A phenylalanine, the only aromatic residue in the site, sits in a loop on the surface of a CheY-like chemotaxis protein from Catenuloplanes. A proline and a lysine precede it, and nearby helices present leucines, isoleucines and a scattering of charged side chains. This was the surface facing a 122-residue nanobody.

The target sequence: MAHVIAAEDEPEIQQLLRLILERAGHTVIVVGDGAAVLAAVAEHRPDLVLLDLGLPHVGGLDLCRALRGDPATGALPIGVVSGQITPPFTAVYDAGATAVLVKPFTRAQLLELVDTLSAVPVAPSRPGSADQYA

The starting nanobody: QVQLQESGGGSVQAGGSLTLSCAASGYTDSIYLMGWFRQAPGKENEGVAAIMVLGGDTTYADSVKGRFTISRDNAKDTVYLRMNSLKPEDTAIYYCASASLDDDSDGDYDYWGQGTQVTVSS

This is the structural model for those sequences.
């Protein structure tokens, strides 16, 4: 079970994401505007975020960069879920995304994305772990 | 339960066009995704195109981009595959598939049609 923030501005897709993820036992907070995402992450402290790239006001790539640039969220797993991208997803990964799911997607593909993202450490859990990377 | 029926297959010369149809019937209220797959002789089943019933997003296999268009008629629970500039390598049995939120399947698509043959001659 993961606590998910999903940033998506299309109401029908918001409902689809909520329905699939909540039925699988996850908790989901939907944010419809890119300008609200960082505040929602800070308030709710999710296990992972799902970002559409075509969000109003603040785009998904800029959000990836902002999350990675903040020490409090720098290791937060980020899934990009978008219909406006094609391989190779270089710009998306360079901005800091952990994984990409292209719309349209199946229930199984969305759940697999969340399972994969839930396996990624949010931050080094111990000082010794952080020393291993230095 | 959902039933899917493909139509519109046939034979055409290279460079020609065909439009496939897939009509969904039965319990269709929770269908969220429909797509087209194909299987050529001696090859694995491959995805051709898909459309999200909610939101209308589409995707295509690289081999058909710019030549094929998937579309949907919401009022009829029907999707179409308009195939232009057909090549001999497009020869295959084409299958319609759908995914529903109410099904307990752990797979990508829950229901499949019987398939329709498309043959493109040189």
């Amino acid at each position: 079970m993961a606590h998910v923030i999903a940033a998506e501005d299309e109401p029908e897709i918001q409902q689809l994401l909520r329905l699939i993820l909540e039925r699988a036992g996850h908790t989901v907070i939907v944010v419809g505007d890119g300008a609200a995402v960082l505040a929602a992450v800070a308030e709710h402290r999710p296990d992972l975020v799902l970002l559409d790239l075509g969000l109003p006001h603040v785009g998904g790539l800029d959000l990836c960069r902002a999350l990675r640039g903040d020490p409090a969220t720098g290791a937060l797993p980020i899934g990009v879920v978008s219909g406006q991208i094609t391989p190779p997803f270089t710009a998306v990964y360079d901005a800091g995304a952990t994984a990409v799911l292209v719309k349209p997607f199946t229930r199984a593909q969305l759940l697999e994305l969340v399972d994969t993202l839930s396996a990624v450490p949010v931050a080094p859990s111990r000082p010794g772990s952080a020393d291993q990377y230095a | 339960q959902v039933q899917l029926q493909e139509s519109g297959g046939g034979s055409v010369q290279a460079g020609g066009s065909l439009t496939l149809s897939c009509a969904a019937s039965g319990y269709t209220d929770s269908i969220y995704l429909m797509g087209w797959f194909r299987q050529a002789p001696g090859k694995e089943n491959e995805g051709v195109a898909a459309i999200m019933v909610l939101g209308g997003d589409t995707t295509y296999a690289d081999s058909v981009k710019g030549r094929f268009t998937i579309s949907r008629d919401n009022a009829k629970d029907t999707v179409y595959l308009r195939m232009n500039s057909l090549k001999p390598e497009d020869t295959a049995i084409y299958y319609c598939a759908s995914a529903s939120l109410d099904d307990d399947s752990d797979g990508d698509y829950d229901y499949w049609g019987q398939g329709t043959q498309v043959t493109v001659s040189s």

Residues are numbered sequentially along each chain, not by an antibody scheme. Every structure and outcome here came from computer prediction, and nothing was measured.

At the start, the binder's Tyr32 and Leu33 in CDR1 lay against the target's Leu16 and the stretch from Pro104 to Arg107. CDR2 spanned the target's Glu12 to Phe105, while CDR3 reached Leu19, Arg23, Thr106 and Arg107. Each step made one swap in the current lead, the best design up to that point.

Per the model, the first swap, p.Asp103Val in CDR3, probably did not alter affinity. The binder's aspartate had made a backbone hydrogen bond with the target's Arg107. Valine made one with Arg23 instead, and the binder's Ser105 gained a hydrogen bond to Arg107. The exchange seemed to even out, and the starting design remained the lead.

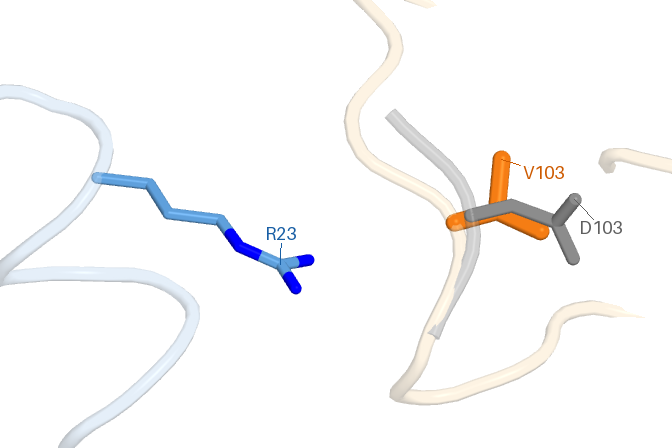
The p.Asp103Val swap near the target's Arg23, with the old binder laid onto the new pose, the old side chain gray, the new one orange and target residues blue. In every panel, a dashed line is a polar contact in that particular model; the text counts only contacts that most of the models share.

With p.Leu54His in CDR2, predicted binding moved upward. Leucine had rested against the target's Glu12 and Leu16. Histidine gave up Leu16 but both touched Glu12 and hydrogen-bonded to it. A ring that can donate a hydrogen bond is plausibly a better neighbor for a carboxylate than a plain hydrocarbon is. This variant became the current lead.

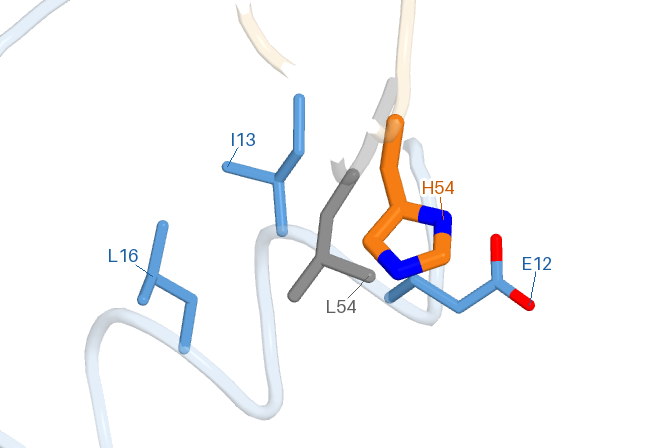
The p.Leu54His swap with the target's Glu12, Ile13 and Leu16.

The p.Met52Phe variant, also in CDR2, was predicted to bind more avidly than the current lead. Methionine had touched the target's Lys103, Pro104 and Phe105. Phenylalanine kept all three and reached Ile13 and Leu16 too, bridging loop and helix. Covering that largely nonpolar patch apparently outweighed the loss of a salt bridge between the binder's Asp110 and the target's Arg107. The swap was carried forward.

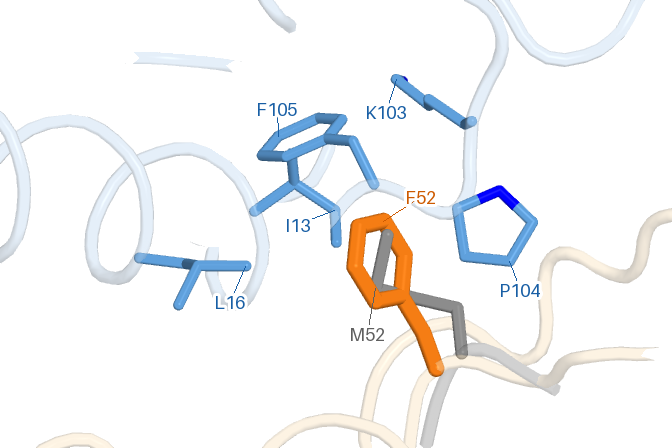
The p.Met52Phe swap among the target's Ile13, Leu16, Lys103, Pro104 and Phe105.

Making p.Leu33Trp in CDR1 sent predicted binding sharply down. Leucine had fitted against the target's Pro104 and Thr106. Tryptophan touched Leu16 and Thr106 instead, and the nanobody adopted a different pose. The double ring was probably too bulky for the original arrangement, and Leu33 stayed.

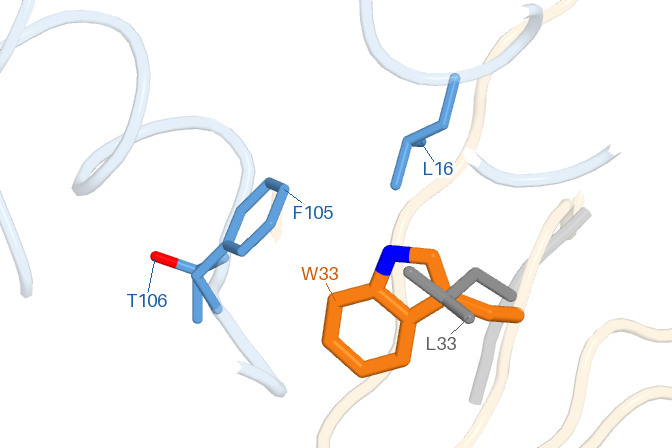
The p.Leu33Trp swap near the target's Leu16, Phe105 and Thr106, with the old binder laid onto the new pose.

Per the model, p.Asp108Val in CDR3 probably lowered affinity a great deal. The aspartate had only grazed the target's Thr106 and Ala108 in the current lead, whereas valine packed against Thr106, so the contacts did not explain the drop. One possibility is that the loop needed a polar side chain here. The swap was discarded.

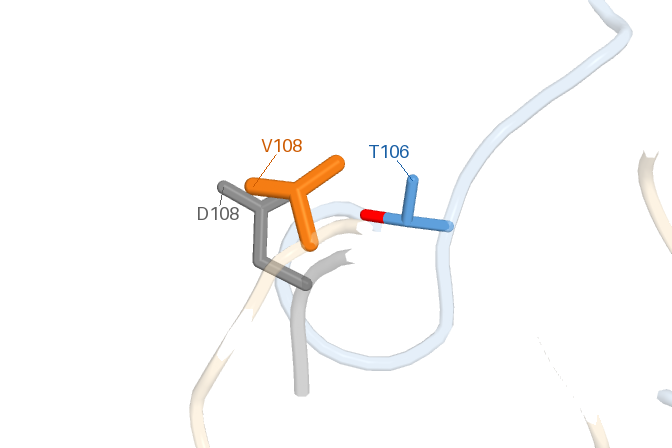
The p.Asp108Val swap beside the target's Thr106.

After p.Tyr109His, one position along, modelled binding fell steeply. Tyrosine had leaned on the target's Thr106, but with histidine the model could not settle on a reliable pose. The larger ring may have helped support CDR3 as well as touching the target. The lead kept its tyrosine.

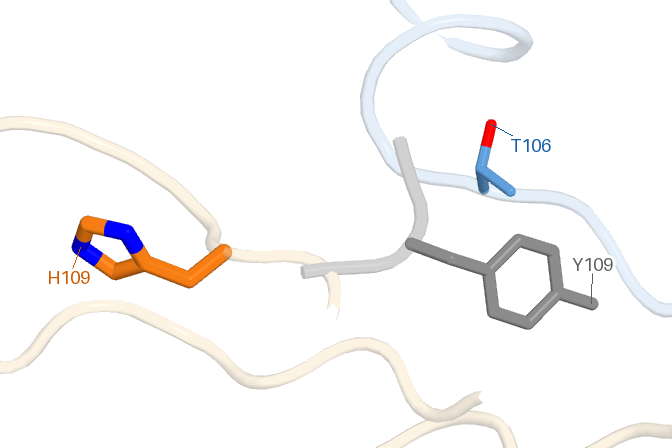
The p.Tyr109His swap near the target's Thr106, with the variant laid onto the earlier design's pose.

The p.Gly55Thr variant in CDR2 was predicted to bind more tightly than the current lead. Glycine had made no lasting contact, while threonine reached the target's Glu10 and Ile13. Its small, partly polar side chain seemed suited to a spot between an acid and a hydrocarbon. Elsewhere, the binder's Tyr32 left Thr106 and shifted its hydrogen bond from the backbone of Arg107 to the side chain, and the binder's Leu101 traded Ile20 for Gln15 and Leu19. This became the new lead.

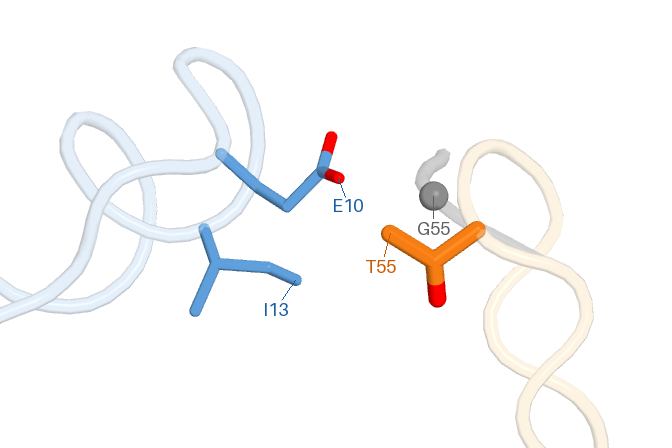
The p.Gly55Thr swap with the target's Glu10 and Ile13.

Making p.Asp103Val again, now in this lead, brought predicted binding down. The aspartate had only brushed the target's Arg23 and Arg107. Valine formed a backbone hydrogen bond with Arg107, but the binder's Asp108 lost its own. A swap that had looked neutral earlier was now rejected, which suggests that its effect depended on how the rest of the interface sat.

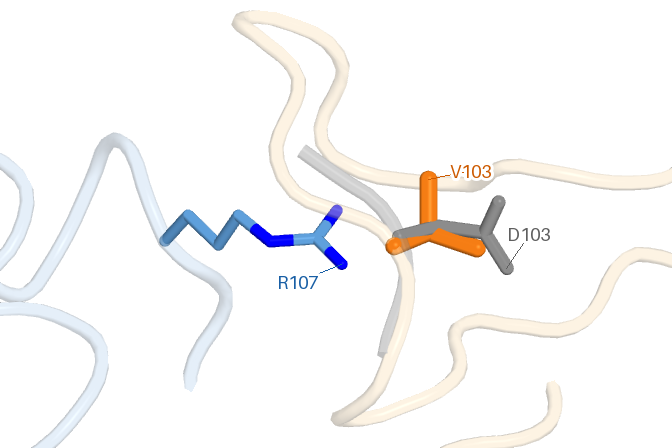
The p.Asp103Val swap beside the target's Arg107.

Per the model, p.His54Asn probably cut affinity severely. Histidine had been lying against the target's Glu12, and asparagine found no stable contact. The pose shifted, and the binder's Thr55 lost touch with Glu10. Asparagine can donate hydrogen bonds too, so the ring's reach and flat surface likely mattered alongside its polarity. His54 was retained.

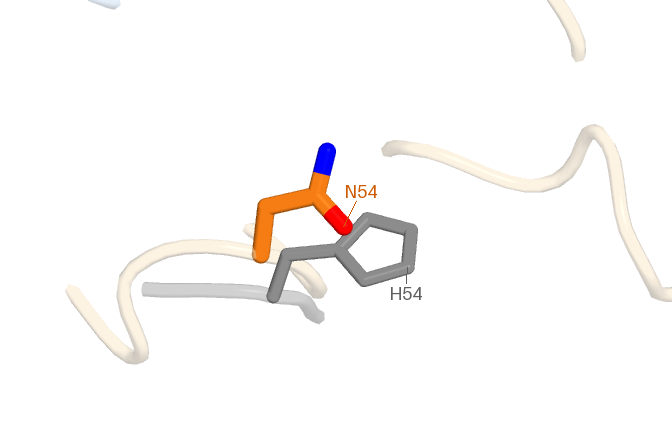
The p.His54Asn swap, with the old binder laid onto the new pose and no target residue close enough to be drawn.

With p.Tyr32Ala in CDR1, predicted binding moved far downward. Tyrosine had done two jobs, packing against the target's Leu16 and hydrogen-bonding to Arg107. A methyl group could hardly replace either, and no trustworthy pose emerged. The lead was unchanged.

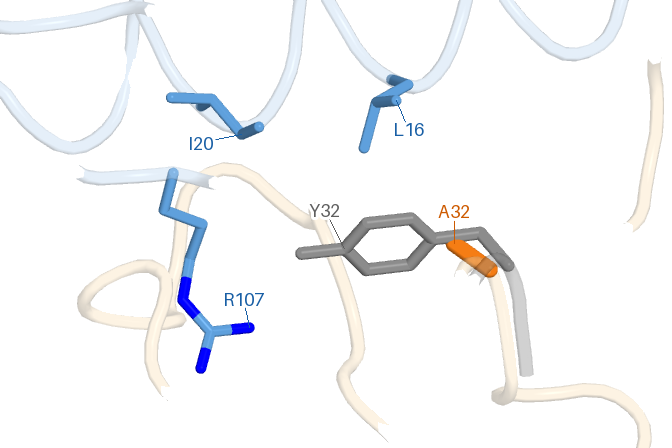
The p.Tyr32Ala swap near the target's Leu16, Ile20 and Arg107, with the variant laid onto the earlier design's pose.

The p.Asp106Val variant in CDR3 was expected to bind much less avidly than the current lead. The aspartate had no persistent contact with the target, yet valine left the model unsure where the nanobody belonged. Contacts offered no explanation, though the acid may have shaped the loop or complemented the target's nearby arginines. It stayed in place.

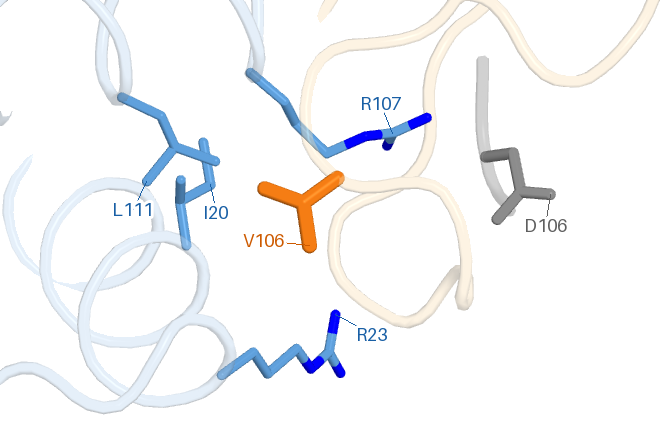
The p.Asp106Val swap near the target's Ile20, Arg23, Arg107 and Leu111, with the variant laid onto the earlier design's pose.

Making p.Phe52Tyr caused computed binding to plunge. Phenylalanine had nestled among the target's Ile13, Leu16, Lys103, Pro104 and Phe105, and the tyrosine version had no dependable pose. The only difference was a hydroxyl, which presumably lacked either room or a partner in this greasy patch. The swap was dropped.

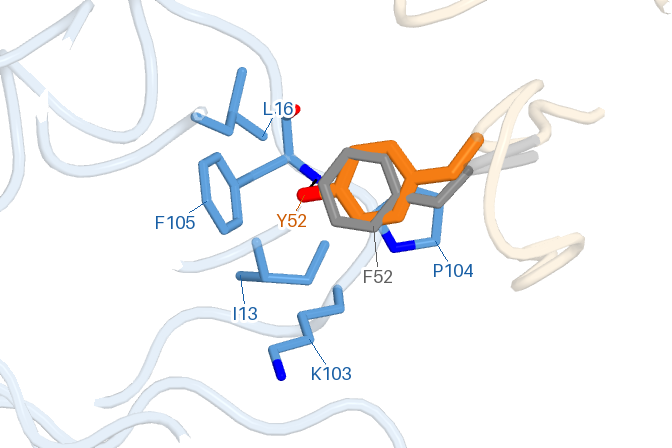
The p.Phe52Tyr swap with the target's Ile13, Leu16, Lys103, Pro104 and Phe105.

Per the model, p.Asp104Pro in CDR3 probably weakened affinity. Aspartate had skimmed the target's Arg23, and proline skimmed both Arg23 and Arg107. The larger change lay elsewhere, as the binder's Tyr32, Ser105 and Asp108 all lost hydrogen bonds to Arg107. Proline restricts the backbone and may have bent the loop away from the shape those bonds required. Asp104 remained.

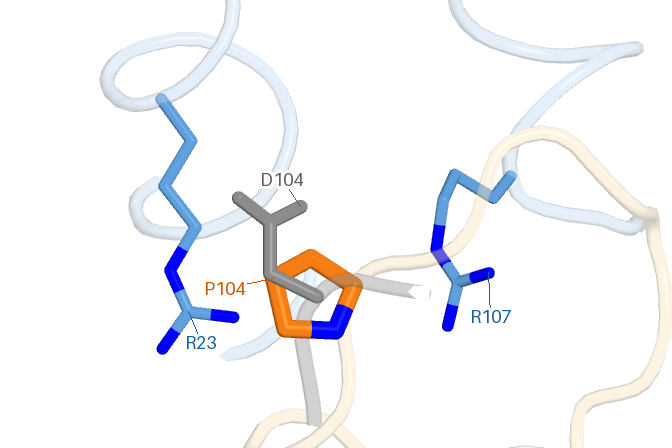
The p.Asp104Pro swap near the target's Arg23 and Arg107.

After p.Phe52Asn, modelled binding dropped a long way. Where the ring had packed across helix and loop, asparagine made only glancing contact with the target's Ile13, Leu16 and Pro104. The binder's Tyr32 moved its hydrogen bond back to the backbone of Arg107, Ser105 lost its bond to that arginine, and Leu101 let go of Gln15. Like the methionine and tyrosine results, this pointed to a preference for a large, wholly nonpolar ring, and Phe52 was kept.

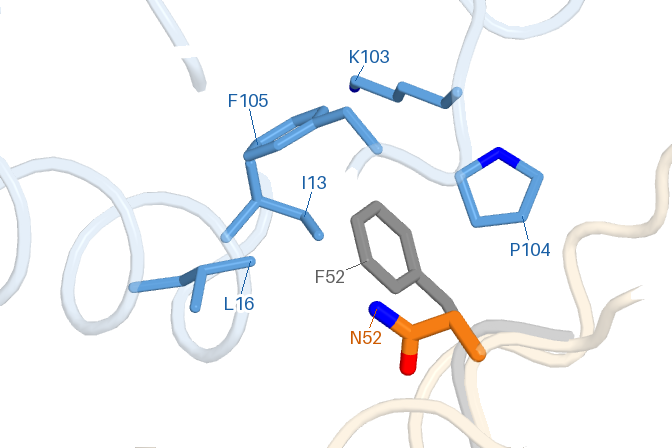
The p.Phe52Asn swap among the target's Ile13, Leu16, Lys103, Pro104 and Phe105.

The p.Asp57Ser variant in CDR2 was predicted to bind far more weakly than the current lead. Aspartate had rested against the target's Lys103, and with serine the placement of the nanobody became uncertain. Although no salt bridge had appeared there, a negative charge beside the lysine may still have helped. The lead did not change.

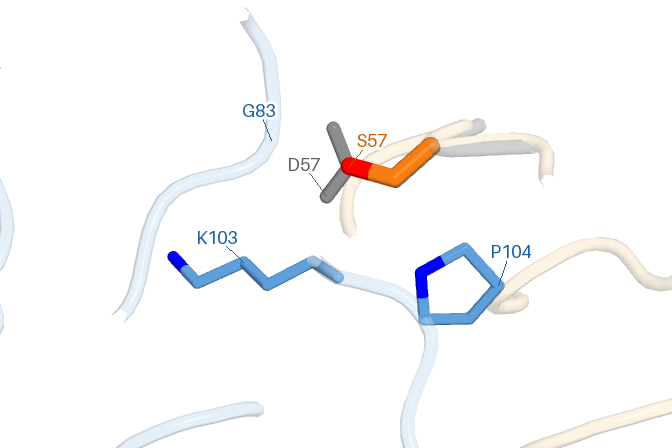
The p.Asp57Ser swap near the target's Gly83, Lys103 and Pro104, with the variant laid onto the earlier design's pose.

Making p.Tyr32Trp drove predicted binding steeply down. In place of tyrosine's contacts with the target's Leu16 and Arg107, there was no convincing pose. Tryptophan is aromatic but wider, and it lacks the hydroxyl, so a ring alone did not seem to be enough. It was not adopted.

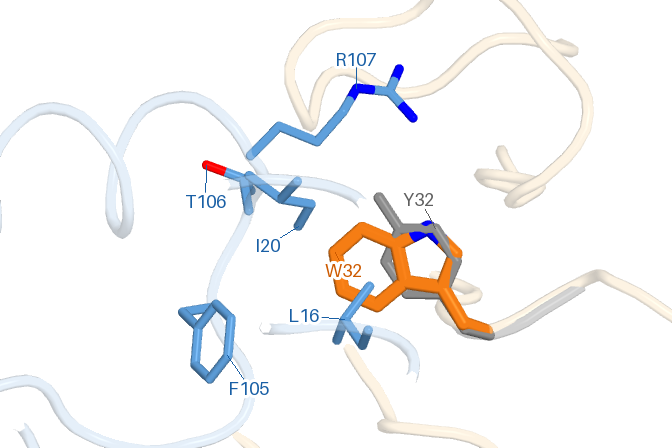
The p.Tyr32Trp swap near the target's Leu16, Phe105, Thr106 and Arg107, with the variant laid onto the earlier design's pose.

Per the model, p.Tyr32Met probably reduced affinity greatly, and it too gave no reliable pose. Methionine could in principle cover the target's Leu16, but it is a poor hydrogen-bond partner for Arg107. Together with alanine and tryptophan, it suggested that this position needed both tyrosine's shape and its hydroxyl. Tyr32 stayed.

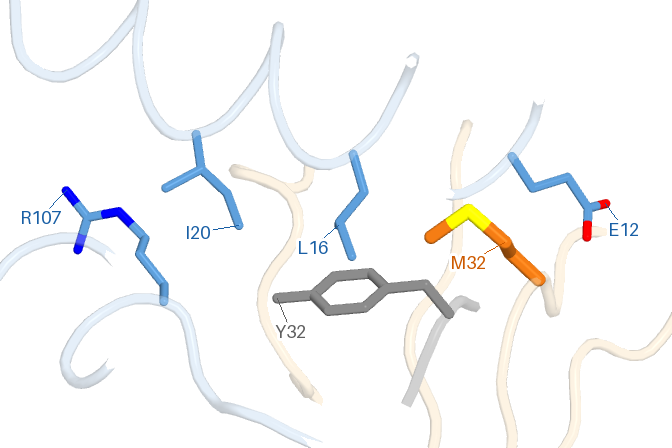
The p.Tyr32Met swap with the target's Glu12, Leu16, Ile20 and Arg107.

With p.Tyr109Met, predicted binding moved downward. Tyrosine had only lightly touched the target's Thr106 and Arg107 in this lead, and methionine held no consistent contact. The binder's Asp108 lost hydrogen bonds with Arg107 and Ala108, and Leu101 slipped off Gln15. As with histidine, the cost may have come from weaker support for CDR3, and the swap was set aside.

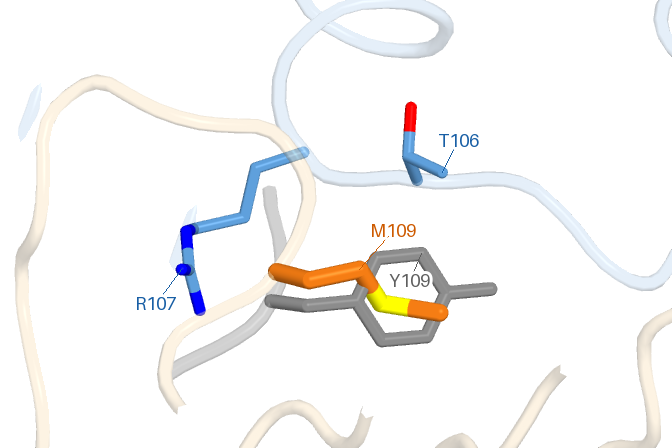
The p.Tyr109Met swap near the target's Thr106 and Arg107.

The best design overall was therefore p.Met52Phe/p.Leu54His/p.Gly55Thr, with all three swaps in CDR2. It was predicted to bind far better than the starting nanobody, and the model was confident in its interface.

Its sequence: QVQLQESGGGSVQAGGSLTLSCAASGYTDSIYLMGWFRQAPGKENEGVAAIFVHTGDTTYADSVKGRFTISRDNAKDTVYLRMNSLKPEDTAIYYCASASLDDDSDGDYDYWGQGTQVTVSS

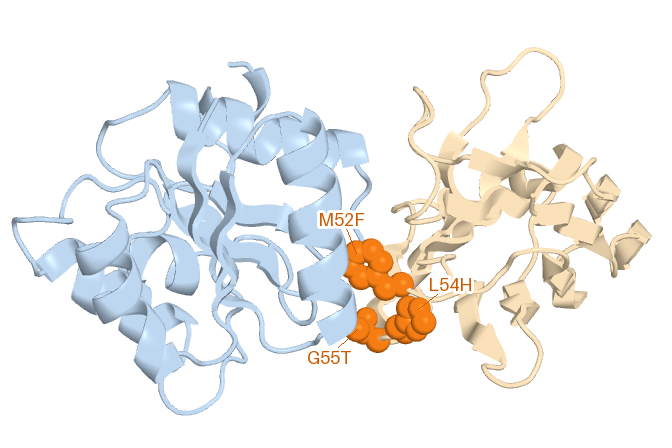
The whole final complex, with the target pale blue, the binder pale orange and the side chains that differ from the start as orange spheres.

For this target, the predictions favor a nonpolar center with carefully matched polar edges. The binder's position 52 wants phenylalanine over the target's Ile13, Leu16 and Lys103 to Phe105, with a modest side chain such as Leu33 against Pro104 and Thr106. At the acidic edge, histidine at 54 suits Glu12, and threonine at 55 reaches Glu10 and Ile13. The binder's Asp57 is best left beside Lys103, while Leu101, which was never varied, covers the helix at Gln15, Leu16 and Leu19.

The target's Arg107 is the polar hub. In the final model it hydrogen-bonded with the binder's Tyr32, Ser105, Gly107 and Asp108 and formed a salt bridge with Asp110. The predictions favor keeping tyrosine at 32 and 109 and the CDR3 aspartates at 103, 104, 106 and 108, even where they hardly touch the target. They argue against extra bulk at 33, polar groups at 52, a shorter side chain at 54, and valine or proline in place of those acids.